The antibody Fv covers a largely acidic face of a glutaredoxin from Betaproteobacteria, where a strand runs into a short helix with loops on either side. The structures are computed, and every change in binding reflects how a structure prediction model scores that variant's interface, with nothing measured.

Target sequence: MTALPGRHLTLYSRAWCHLCEQMRDALEPLMREFGATLEVIDVDADPALVALYDELVPVLVCEGVELCHYRLDAERVRAALVRPRA

Starting antibody: VH: QVQLVQSGGEVKKPGASVKVSCKASGYTFTNYVISWVRQAPGQGLEWMGWINLYSGTAKYAQKVQGRVSMTIDTHTSTANMELRSLRSDDTAVYYCAKFGKIISSSSSQGNTAVWGQGTTVTVSS VL: DVVMTQSPLSLPVTLGQPASISCRSSQSLLRSNGNNLLSWFQQRPGQSPRRLIYKGSTRDSGVPDRFSGSGSGTDFTLKISRVEAEDVGVYYCMQSRKSPATFGGGTKVEIK

A model of the two together, with the target as the first chain:
Amino acid sequence: MTALPGRHLTLYSRAWCHLCEQMRDALEPLMREFGATLEVIDVDADPALVALYDELVPVLVCEGVELCHYRLDAERVRAALVRPRA
Amino acid sequence: QVQLVQSGGEVKKPGASVKVSCKASGYTFTNYVISWVRQAPGQGLEWMGWINLYSGTAKYAQKVQGRVSMTIDTHTSTANMELRSLRSDDTAVYYCAKFGKIISSSSSQGNTAVWGQGTTVTVSS
Amino acid sequence: DVVMTQSPLSLPVTLGQPASISCRSSQSLLRSNGNNLLSWFQQRPGQSPRRLIYKGSTRDSGVPDRFSGSGSGTDFTLKISRVEAEDVGVYYCMQSRKSPATFGGGTKVEIK
């Protein structure tokens, strides 16, 4: 059976952020395991994102739904990565 | 190549309403927030507000609070801004914009900020 | 609201020469992570604005390296190392450190 397209996750992040680095490091093996893609957004480049996510970074989102922030929730991430796309 | 395409210019009388649309095309997984900025003739830029395309949550500048509504249509990837009770000093070019910056895990690659082409709204008697 | 003050308001320039635009904020734009939440935009005549610089000194993608941003806290500078004809337009700074985001009044760059 041909592989289906992998899921796509968005990580809202910023530079010089210890928690952001930790979340990216923890995500890397999960992204590889499931063949998923990750894009990392610099919130400090967007005034609306600064207003929205200021002290909440890192924030991990899949299809508009927050999976976790600050620290990785591996259970929720795995659940999101095994669900078929709607 | 993300693009923001806005609706055409409009001429309105004082007291009327105008709705400006902003359709996103291309890759849109980054930054699900659309910002609205206007520019009166011969003047600078003024922030009007922003809308989150996932939740439909909007925040408005205090100067236009109560007269503006920002909405989304997720099926068409279109953000809309409606400005009611128009005055002559609402005459401006209205822009939508997306300011996100993507940082990849392997290199610093990302989109530039993207602005719509602008929609001229003229309010005259 | 944070007040952004640009100088000069009008800047006549000679092709090939450097140009410098100043922007001051009424409050510090420095975040605890060391980022200055200050952006520079260029608006050519008849066109939409284009972002040149964000986070005080980071050039946006596709922006020529003759554009550079410097400064920190409340005082910021945009420099054009050698002005070209296509650099004519109005330049705006914008702060995003405090809600709502606010723009400077603009600096008009034109060829002498």
């Amino acid at each position: 059976m041909t592989a289906l397209p992998g899921r796509h996750l968005t990580l809202y992040s910023r530079a010089w952020c210890h928690l952001c680095e930790q979340m990216r490091d923890a995500l890397e093996p999960l992204m590889r395991e499931f063949g998923a893609t990750l894009e990392v957004i610099d919130v400090d480049a967007d005034p609306a994102l600064v207003a929205l996510y200021d002290e909440l970074v890192p924030v991990l989102v899949c299809e508009g739904v927050e999976l976790c922030h600050y620290r990785l929730d591996a259970e929720r991430v795995r659940a999101a990565l095994v669900r078929p796309r709607a | 190549q993300v693009q923001l395409v806005q609706s055409g210019g409009e001429v309105k009388k004082p007291g009327a309403s105008v709705k400006v649309s902003c359709k996103a095309s291309g890759y849109t997984f980054t930054n699900y927030v659309i910002s609205w900025v206007r520019q009166a003739p011969g003047q600078g830029l003024e922030w009007m507000g922003w809308i989150n395309l996932y939740s439909g949550t909007a925040k408005y500048a205090q100067k236009v609070q109560g007269r503006v509504s920002m909405t989304i249509d997720t099926h068409t990837s279109t953000a809309n801004m409606e400005l009611r009770s128009l005055r002559s000093d609402d005459t401006a070019v209205y822009y939508c914009a997306k300011f996100g910056k993507i940082i990849s895990s392997s290199s610093s690659q990302g989109n530039t900020a993207v602005w719509g082409q602008g929609t001229t709204v003229t309010v005259s008697s | 609201d944070v007040v952004m003050t640009q100088s000069p308001l009008s800047l006549p320039v000679t092709l090939g020469q450097p140009a410098s635009i100043s922007c001051r904020s009424s409050q510090s734009l420095l975040r605890s992570n060391g980022n200055n939440l200050l952006s520079w935009f260029q608006q050519r005549p008849g066109q939409s604005p284009r972002r040149l610089i964000y986070k005080g000194s980071t050039r946006d993608s596709g922006v020529p390296d003759r554009f550079s941003g410097s400064g920190s806290g409340t005082d910021f500078t945009l420099k054009i190392s050698r002005v070209e004809a296509e650099d004519v337009g109005v330049y705006y700074c914008m702060q995003s450190r405090k809600s709502p985001a606010t723009f400077g009044g603009g600096t008009k760059v034109e060829i002498k």

Numbering is sequential along each chain, and every substitution is in the antibody. Each variant is compared with the parent sequence, the best design up to that point.

Heavy-chain S35P+F99Y is a poorer predicted binder than the starting antibody. The new proline rests against target Ala48, and the tyrosine covers target Asp46 and Pro47 as the phenylalanine does. However, heavy-chain Lys101 and Ile103 in CDR-H3 lose their backbone pairing with target Asp42 and Val40, with no new hydrogen bonds to compensate.

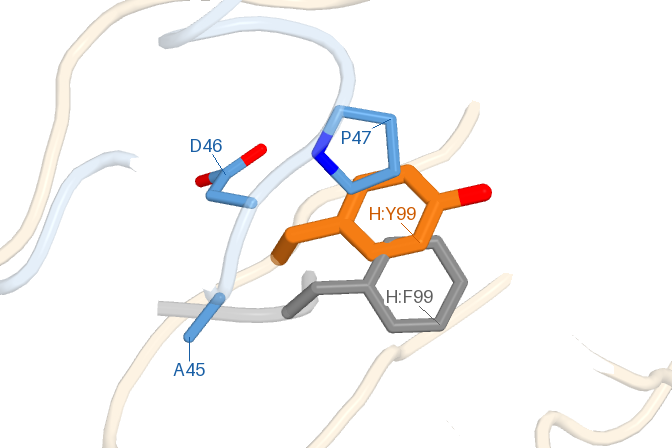
Heavy-chain F99Y beside target Ala45, Asp46 and Pro47, with the old side chain gray, the new one orange and target residues blue. In every panel, a dashed line is a polar contact in that particular model; some don't hold up in repeat predictions, and the text doesn't count them.

Light-chain N33W+K55R leaves predicted affinity about the same. In CDR-L2, arginine preserves the lysine's salt bridge to target Asp42. In CDR-L1, tryptophan gives up the asparagine's hydrogen bonds to target Asp44 and the Ala15 backbone, and the contacts do not explain why this costs so little.

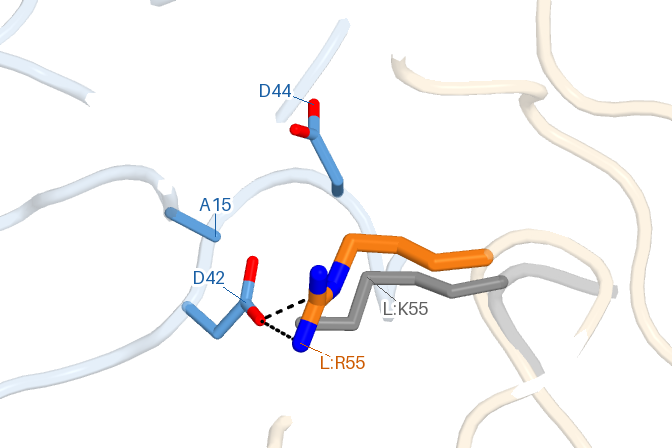
Light-chain K55R with target Ala15, Asp42 and Asp44.

Heavy-chain S35E with light-chain N33Y+Y54D scores level with the parent sequence. The CDR-H1 glutamate gains a hydrogen bond to the target Ala48 backbone but sits near target Asp46, while the framework aspartate approaches target Asp42. The tyrosine only grazes target Trp16. The added bond may partly offset the like charges and the lost asparagine contacts.

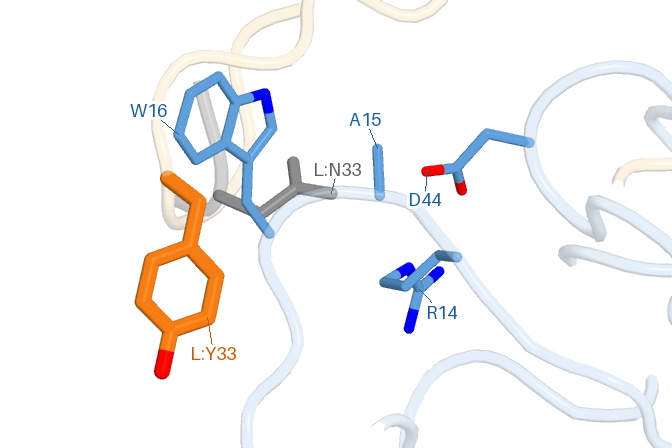
Light-chain N33Y with target Arg14, Ala15, Trp16 and Asp44.

Light-chain N33Y+Y54S is inferior by the score. Tyrosine at position 33 leans on target Trp16 in place of the asparagine's hydrogen bonds, and serine at 54 scarcely reaches target Ala45, which the original ring covers. Either loss could contribute.

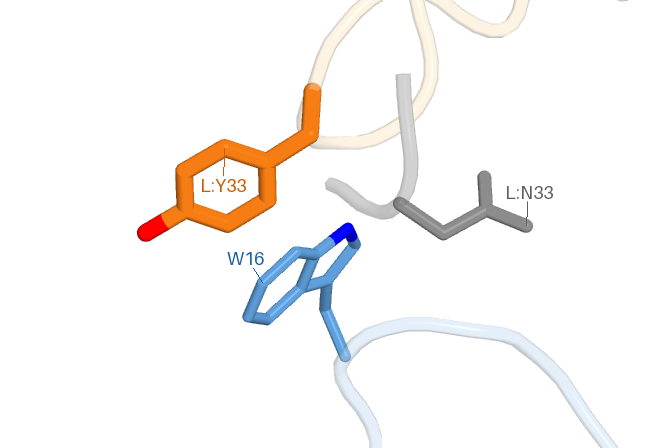
Light-chain N33Y near target Trp16, with the old binder laid onto the new pose.

Predicted affinity is essentially unchanged by heavy-chain Y32R with light-chain A101S. The arginine replaces a CDR-H1 tyrosine that has no stable contact, and only brushes target Thr10 and Tyr12. The CDR-L3 serine loosens the alanine's contact with target Pro47, apparently at little cost.

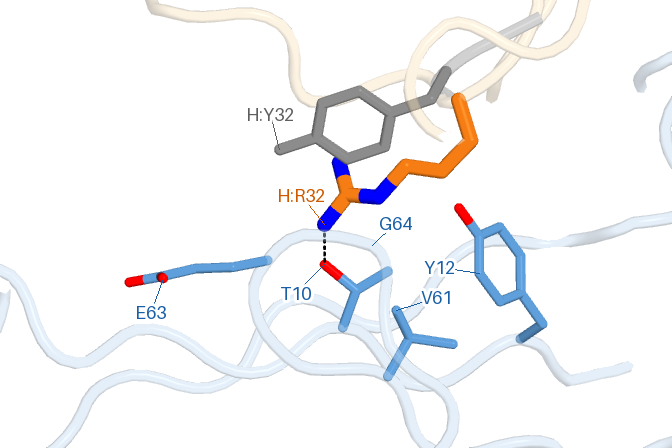
Heavy-chain Y32R with target Thr10, Tyr12, Val61, Glu63 and Gly64.

Heavy-chain Y32N+K101R scores much like the parent sequence. Position 32 still does not engage the target. Position 101 keeps its hydrogen bond to target Asp42, which runs between backbones and can be made by either residue.

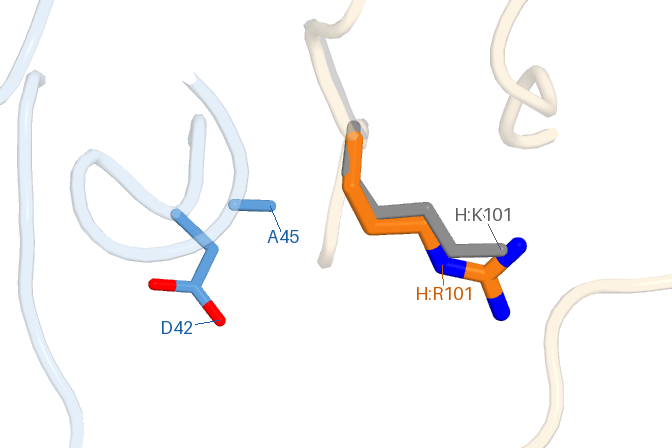
Heavy-chain K101R beside target Asp42 and Ala45.

Heavy-chain N31D+I102L+I103N has lower predicted affinity. The aspartate brings negative charge near target Asp46. In CDR-H3, Ile103 lies along target Val40 and Asp42, but neither replacement holds on to that strand, and the backbone pairing disappears. Repulsion and a loosened loop are both plausible causes.

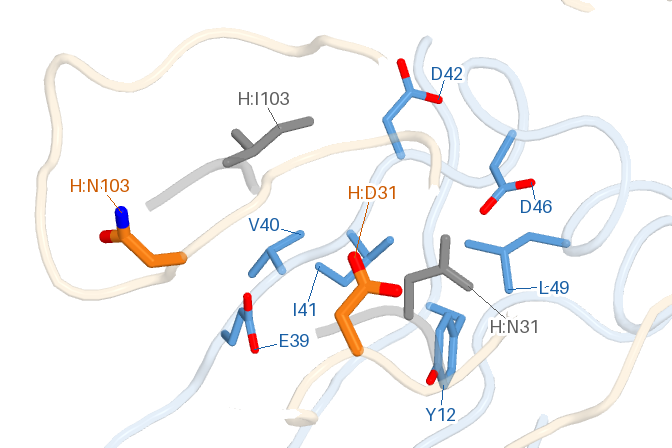
Heavy-chain N31D+I103N near target Tyr12, Glu39 through Asp42, Asp46 and Leu49.

Heavy-chain F99Y+N111Y is a better predicted binder and becomes the parent sequence. Position 99 keeps its contacts. Where the CDR-H3 asparagine has no lasting contact, Tyr111 lies against target Asp42 and Ala45 and hydrogen-bonds to the Asp42 backbone. The pose shifts and the original backbone pairing is lost, but heavy-chain Lys101 now bonds to the target Val40 backbone. The new contacts suggest Tyr111 as the main contributor, though it is not tested alone.

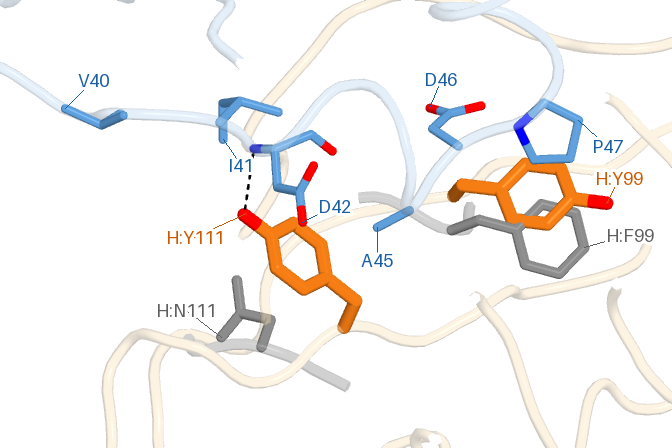
Heavy-chain F99Y+N111Y with target Val40 through Asp42 and Ala45 through Pro47.

Heavy-chain K101R+S106D+Y111A scores below this new parent sequence. Alanine is too short to make any of the tyrosine's contacts, and arginine exchanges the lysine's bond to target Val40 for contact with target Glu39. Position 106 stays clear of the interface, so the weaker hold on the strand is the likely cause.

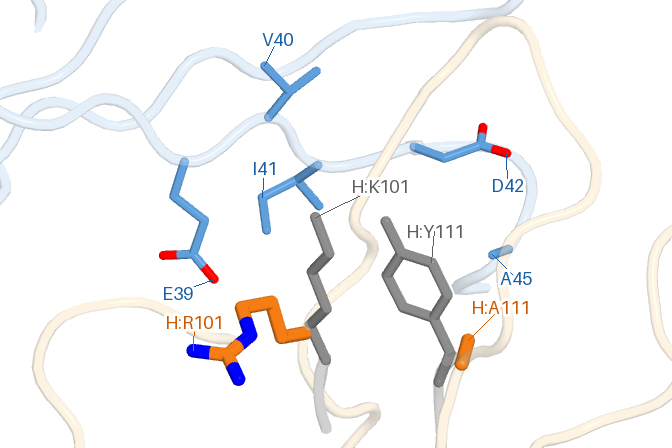
Heavy-chain K101R+Y111A with target Glu39 through Asp42 and Ala45.

Predicted affinity is far lower for heavy-chain Y54Q+Y111F with light-chain R31L. The CDR-H2 glutamine retains the contacts with target Glu63 and Gly64. Phenylalanine still covers target Ala45 but, lacking a hydroxyl, makes no bond to target Asp42. The CDR-L1 leucine forfeits the arginine's salt bridge to target Glu55 and its hydrogen bond to the target Asp54 backbone. These polar losses probably outweigh any relief from removing a positive charge beside target Arg14.

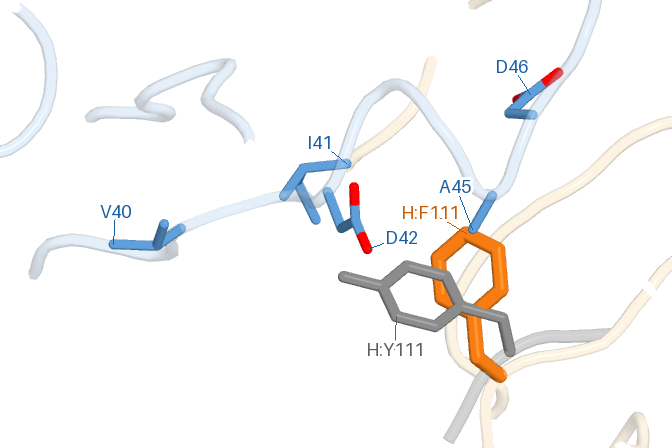
Heavy-chain Y111F with target Val40, Ile41, Asp42, Ala45 and Asp46.

Heavy-chain T30Y+W50V with light-chain S96Y is superior by the score and is carried forward. In CDR-L3, serine contacts only target Pro47, whereas tyrosine also reaches Val50 and bonds to the Asp44 backbone. In CDR-H1, position 30 trades contact with target Glu39 for a hydrogen bond from its backbone to target Tyr12. The smaller CDR-H2 valine still meets target Ala48 and Leu52. A closer fit around the helix may explain the gain, but the substitutions cannot be credited separately.

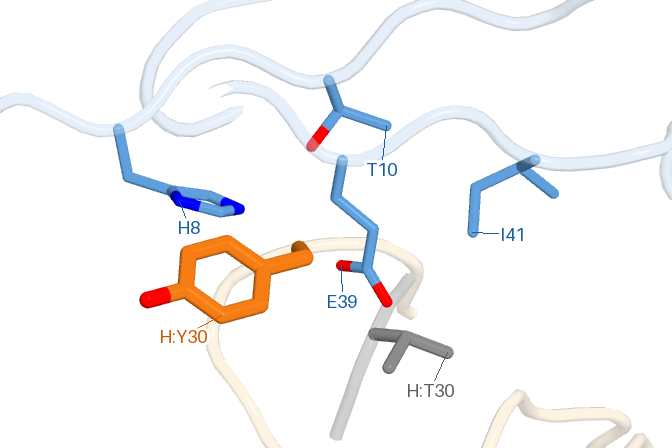
Heavy-chain T30Y with target His8, Thr10, Glu39 and Ile41.

Heavy-chain Y54K with light-chain Y96Q is a comparable predicted binder, so the parent sequence stands. Lysine lies against target Glu63 as well as Gly64. Glutamine leaves target Val50 but keeps the Pro47 contact and the bond to the Asp44 backbone, suggesting that a long polar side chain can do much of the ring's job.

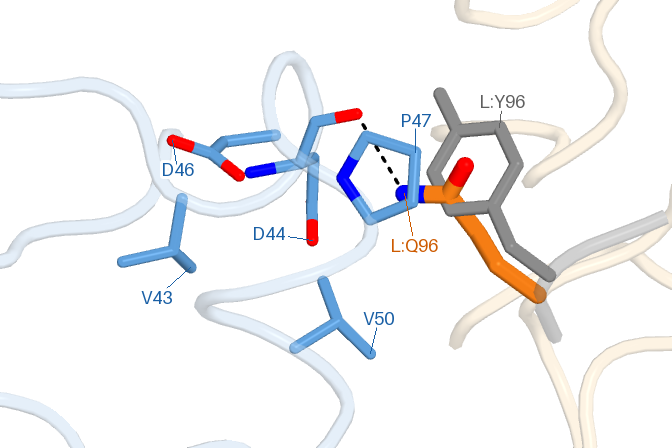
Light-chain Y96Q with target Val43, Asp44, Asp46, Pro47 and Val50.

Light-chain N33W+M94Y lowers predicted affinity. Tryptophan again sacrifices the hydrogen bonds to target Ala15 and Asp44, while the CDR-L3 tyrosine meets target Pro47 just as methionine does. Since N33W is tolerated in an earlier combination, the cost may come from the changed background or from the bulkier residue at 94.

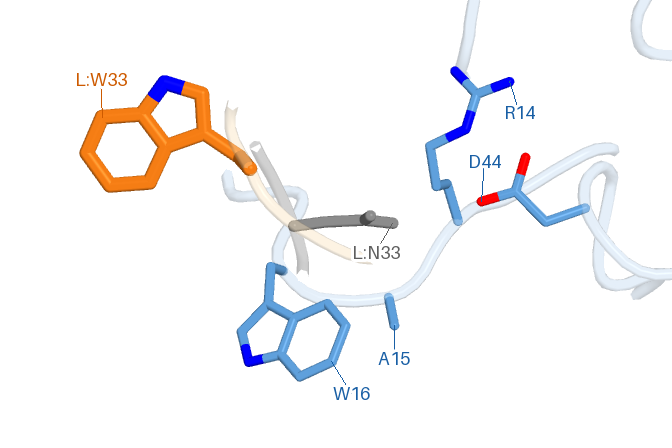
Light-chain N33W with target Arg14, Ala15, Trp16 and Asp44.

Heavy-chain S35A with light-chain L37I+S39M is a poorer predicted binder. The alanine, like the serine, hardly reaches target Ala48. In CDR-L1, methionine adds contact with target Pro47, but isoleucine loses the leucine's contact with target Val50, and light-chain Asn33 no longer bonds to target Asp44. The reshaped side chains may disturb the loop's fit.

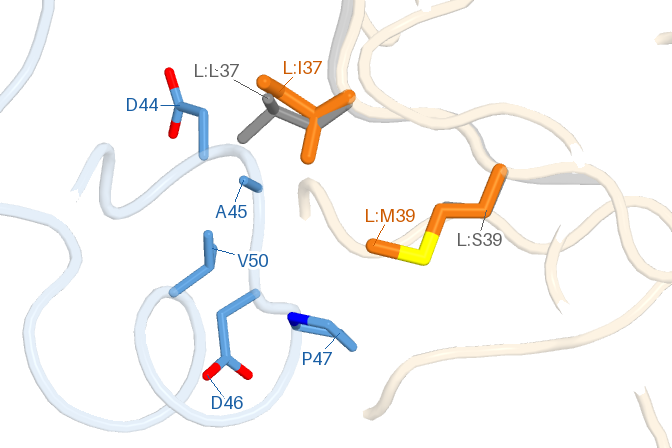
Light-chain L37I+S39M with target Asp44 through Pro47 and Val50.

Heavy-chain Y30T+K101W scores below the parent sequence. Restoring threonine removes the bond to target Tyr12. Tryptophan loses the lysine's bond to the target Val40 backbone and only skims Glu39 and Ile41, while heavy-chain Tyr111 eases away from target Asp42. Again, a looser hold on the strand may be responsible.

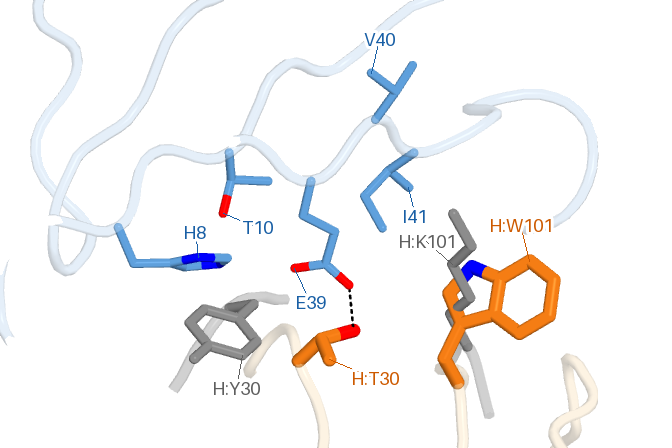
Heavy-chain Y30T+K101W with target His8, Thr10, Glu39, Val40 and Ile41.

Predicted affinity is higher with heavy-chain N52D+Y54R, which becomes the parent sequence. In CDR-H2, aspartate turns the asparagine's glancing contact with target Tyr53 into a hydrogen bond, a good match between carboxylate and hydroxyl. Arginine keeps the tyrosine's contact with target Gly64 and bonds to the Glu63 backbone. The bond to target Tyr12 passes from heavy-chain Tyr30 to Asn31. Together these changes appear to outweigh the loss of light-chain Arg31's salt bridge to target Glu55.

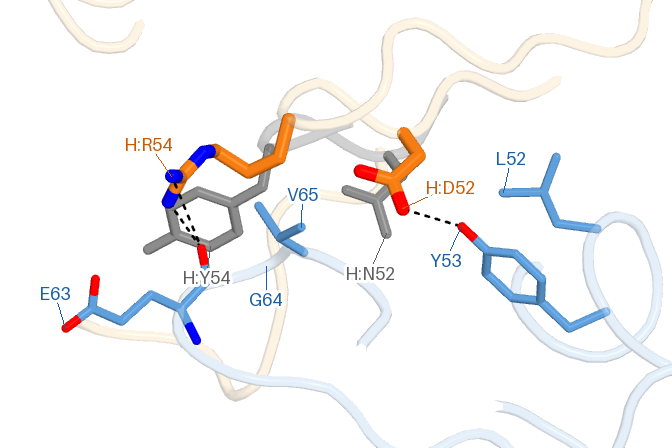
Heavy-chain N52D+Y54R with target Leu52, Tyr53, Glu63, Gly64 and Val65.

The best design overall carries heavy-chain T30Y+W50V+N52D+Y54R+F99Y+N111Y and light-chain S96Y. It is a far better predicted binder than the starting antibody, and its interface is modelled with confidence.

Final antibody: VH: QVQLVQSGGEVKKPGASVKVSCKASGYTFYNYVISWVRQAPGQGLEWMGVIDLRSGTAKYAQKVQGRVSMTIDTHTSTANMELRSLRSDDTAVYYCAKYGKIISSSSSQGYTAVWGQGTTVTVSS VL: DVVMTQSPLSLPVTLGQPASISCRSSQSLLRSNGNNLLSWFQQRPGQSPRRLIYKGSTRDSGVPDRFSGSGSGTDFTLKISRVEAEDVGVYYCMQYRKSPATFGGGTKVEIK

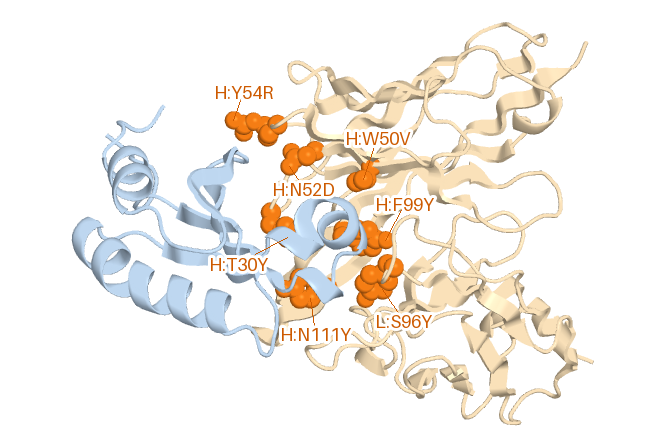
The whole final complex, with the target pale blue, the binder pale orange and side chains that differ from the start as orange spheres.

The predictions favor a binder centered on the target's stretch from Val40 to Leu52, with side chains that both pack and hydrogen-bond to exposed backbone. Tyrosine suits heavy-chain 111 at target Asp42, and tyrosine or glutamine suits light-chain 96 at target Asp44. Heavy-chain Lys101 holds the strand, while heavy-chain Tyr30, Val50 and Tyr99 and light-chain Leu37 and Met94 supply much of the packing. Target Asp42 takes a positive partner at light-chain 55, and target Asp44 takes small amides at light-chain 33 and 35. At the edges, the favored arrangement has light-chain Arg31 near target Asp54, heavy-chain Asp52 at target Tyr53 and heavy-chain Arg54 at target Glu63.

Combinations that strip the hydroxyl from heavy-chain 111, or loosen CDR-H3 from the strand without new bonds, score lower. Those that put large rings at light-chain 33 or acids beside target Asp42 and Asp46 at best break even. Because every variant combines substitutions, these preferences for individual positions remain inferences.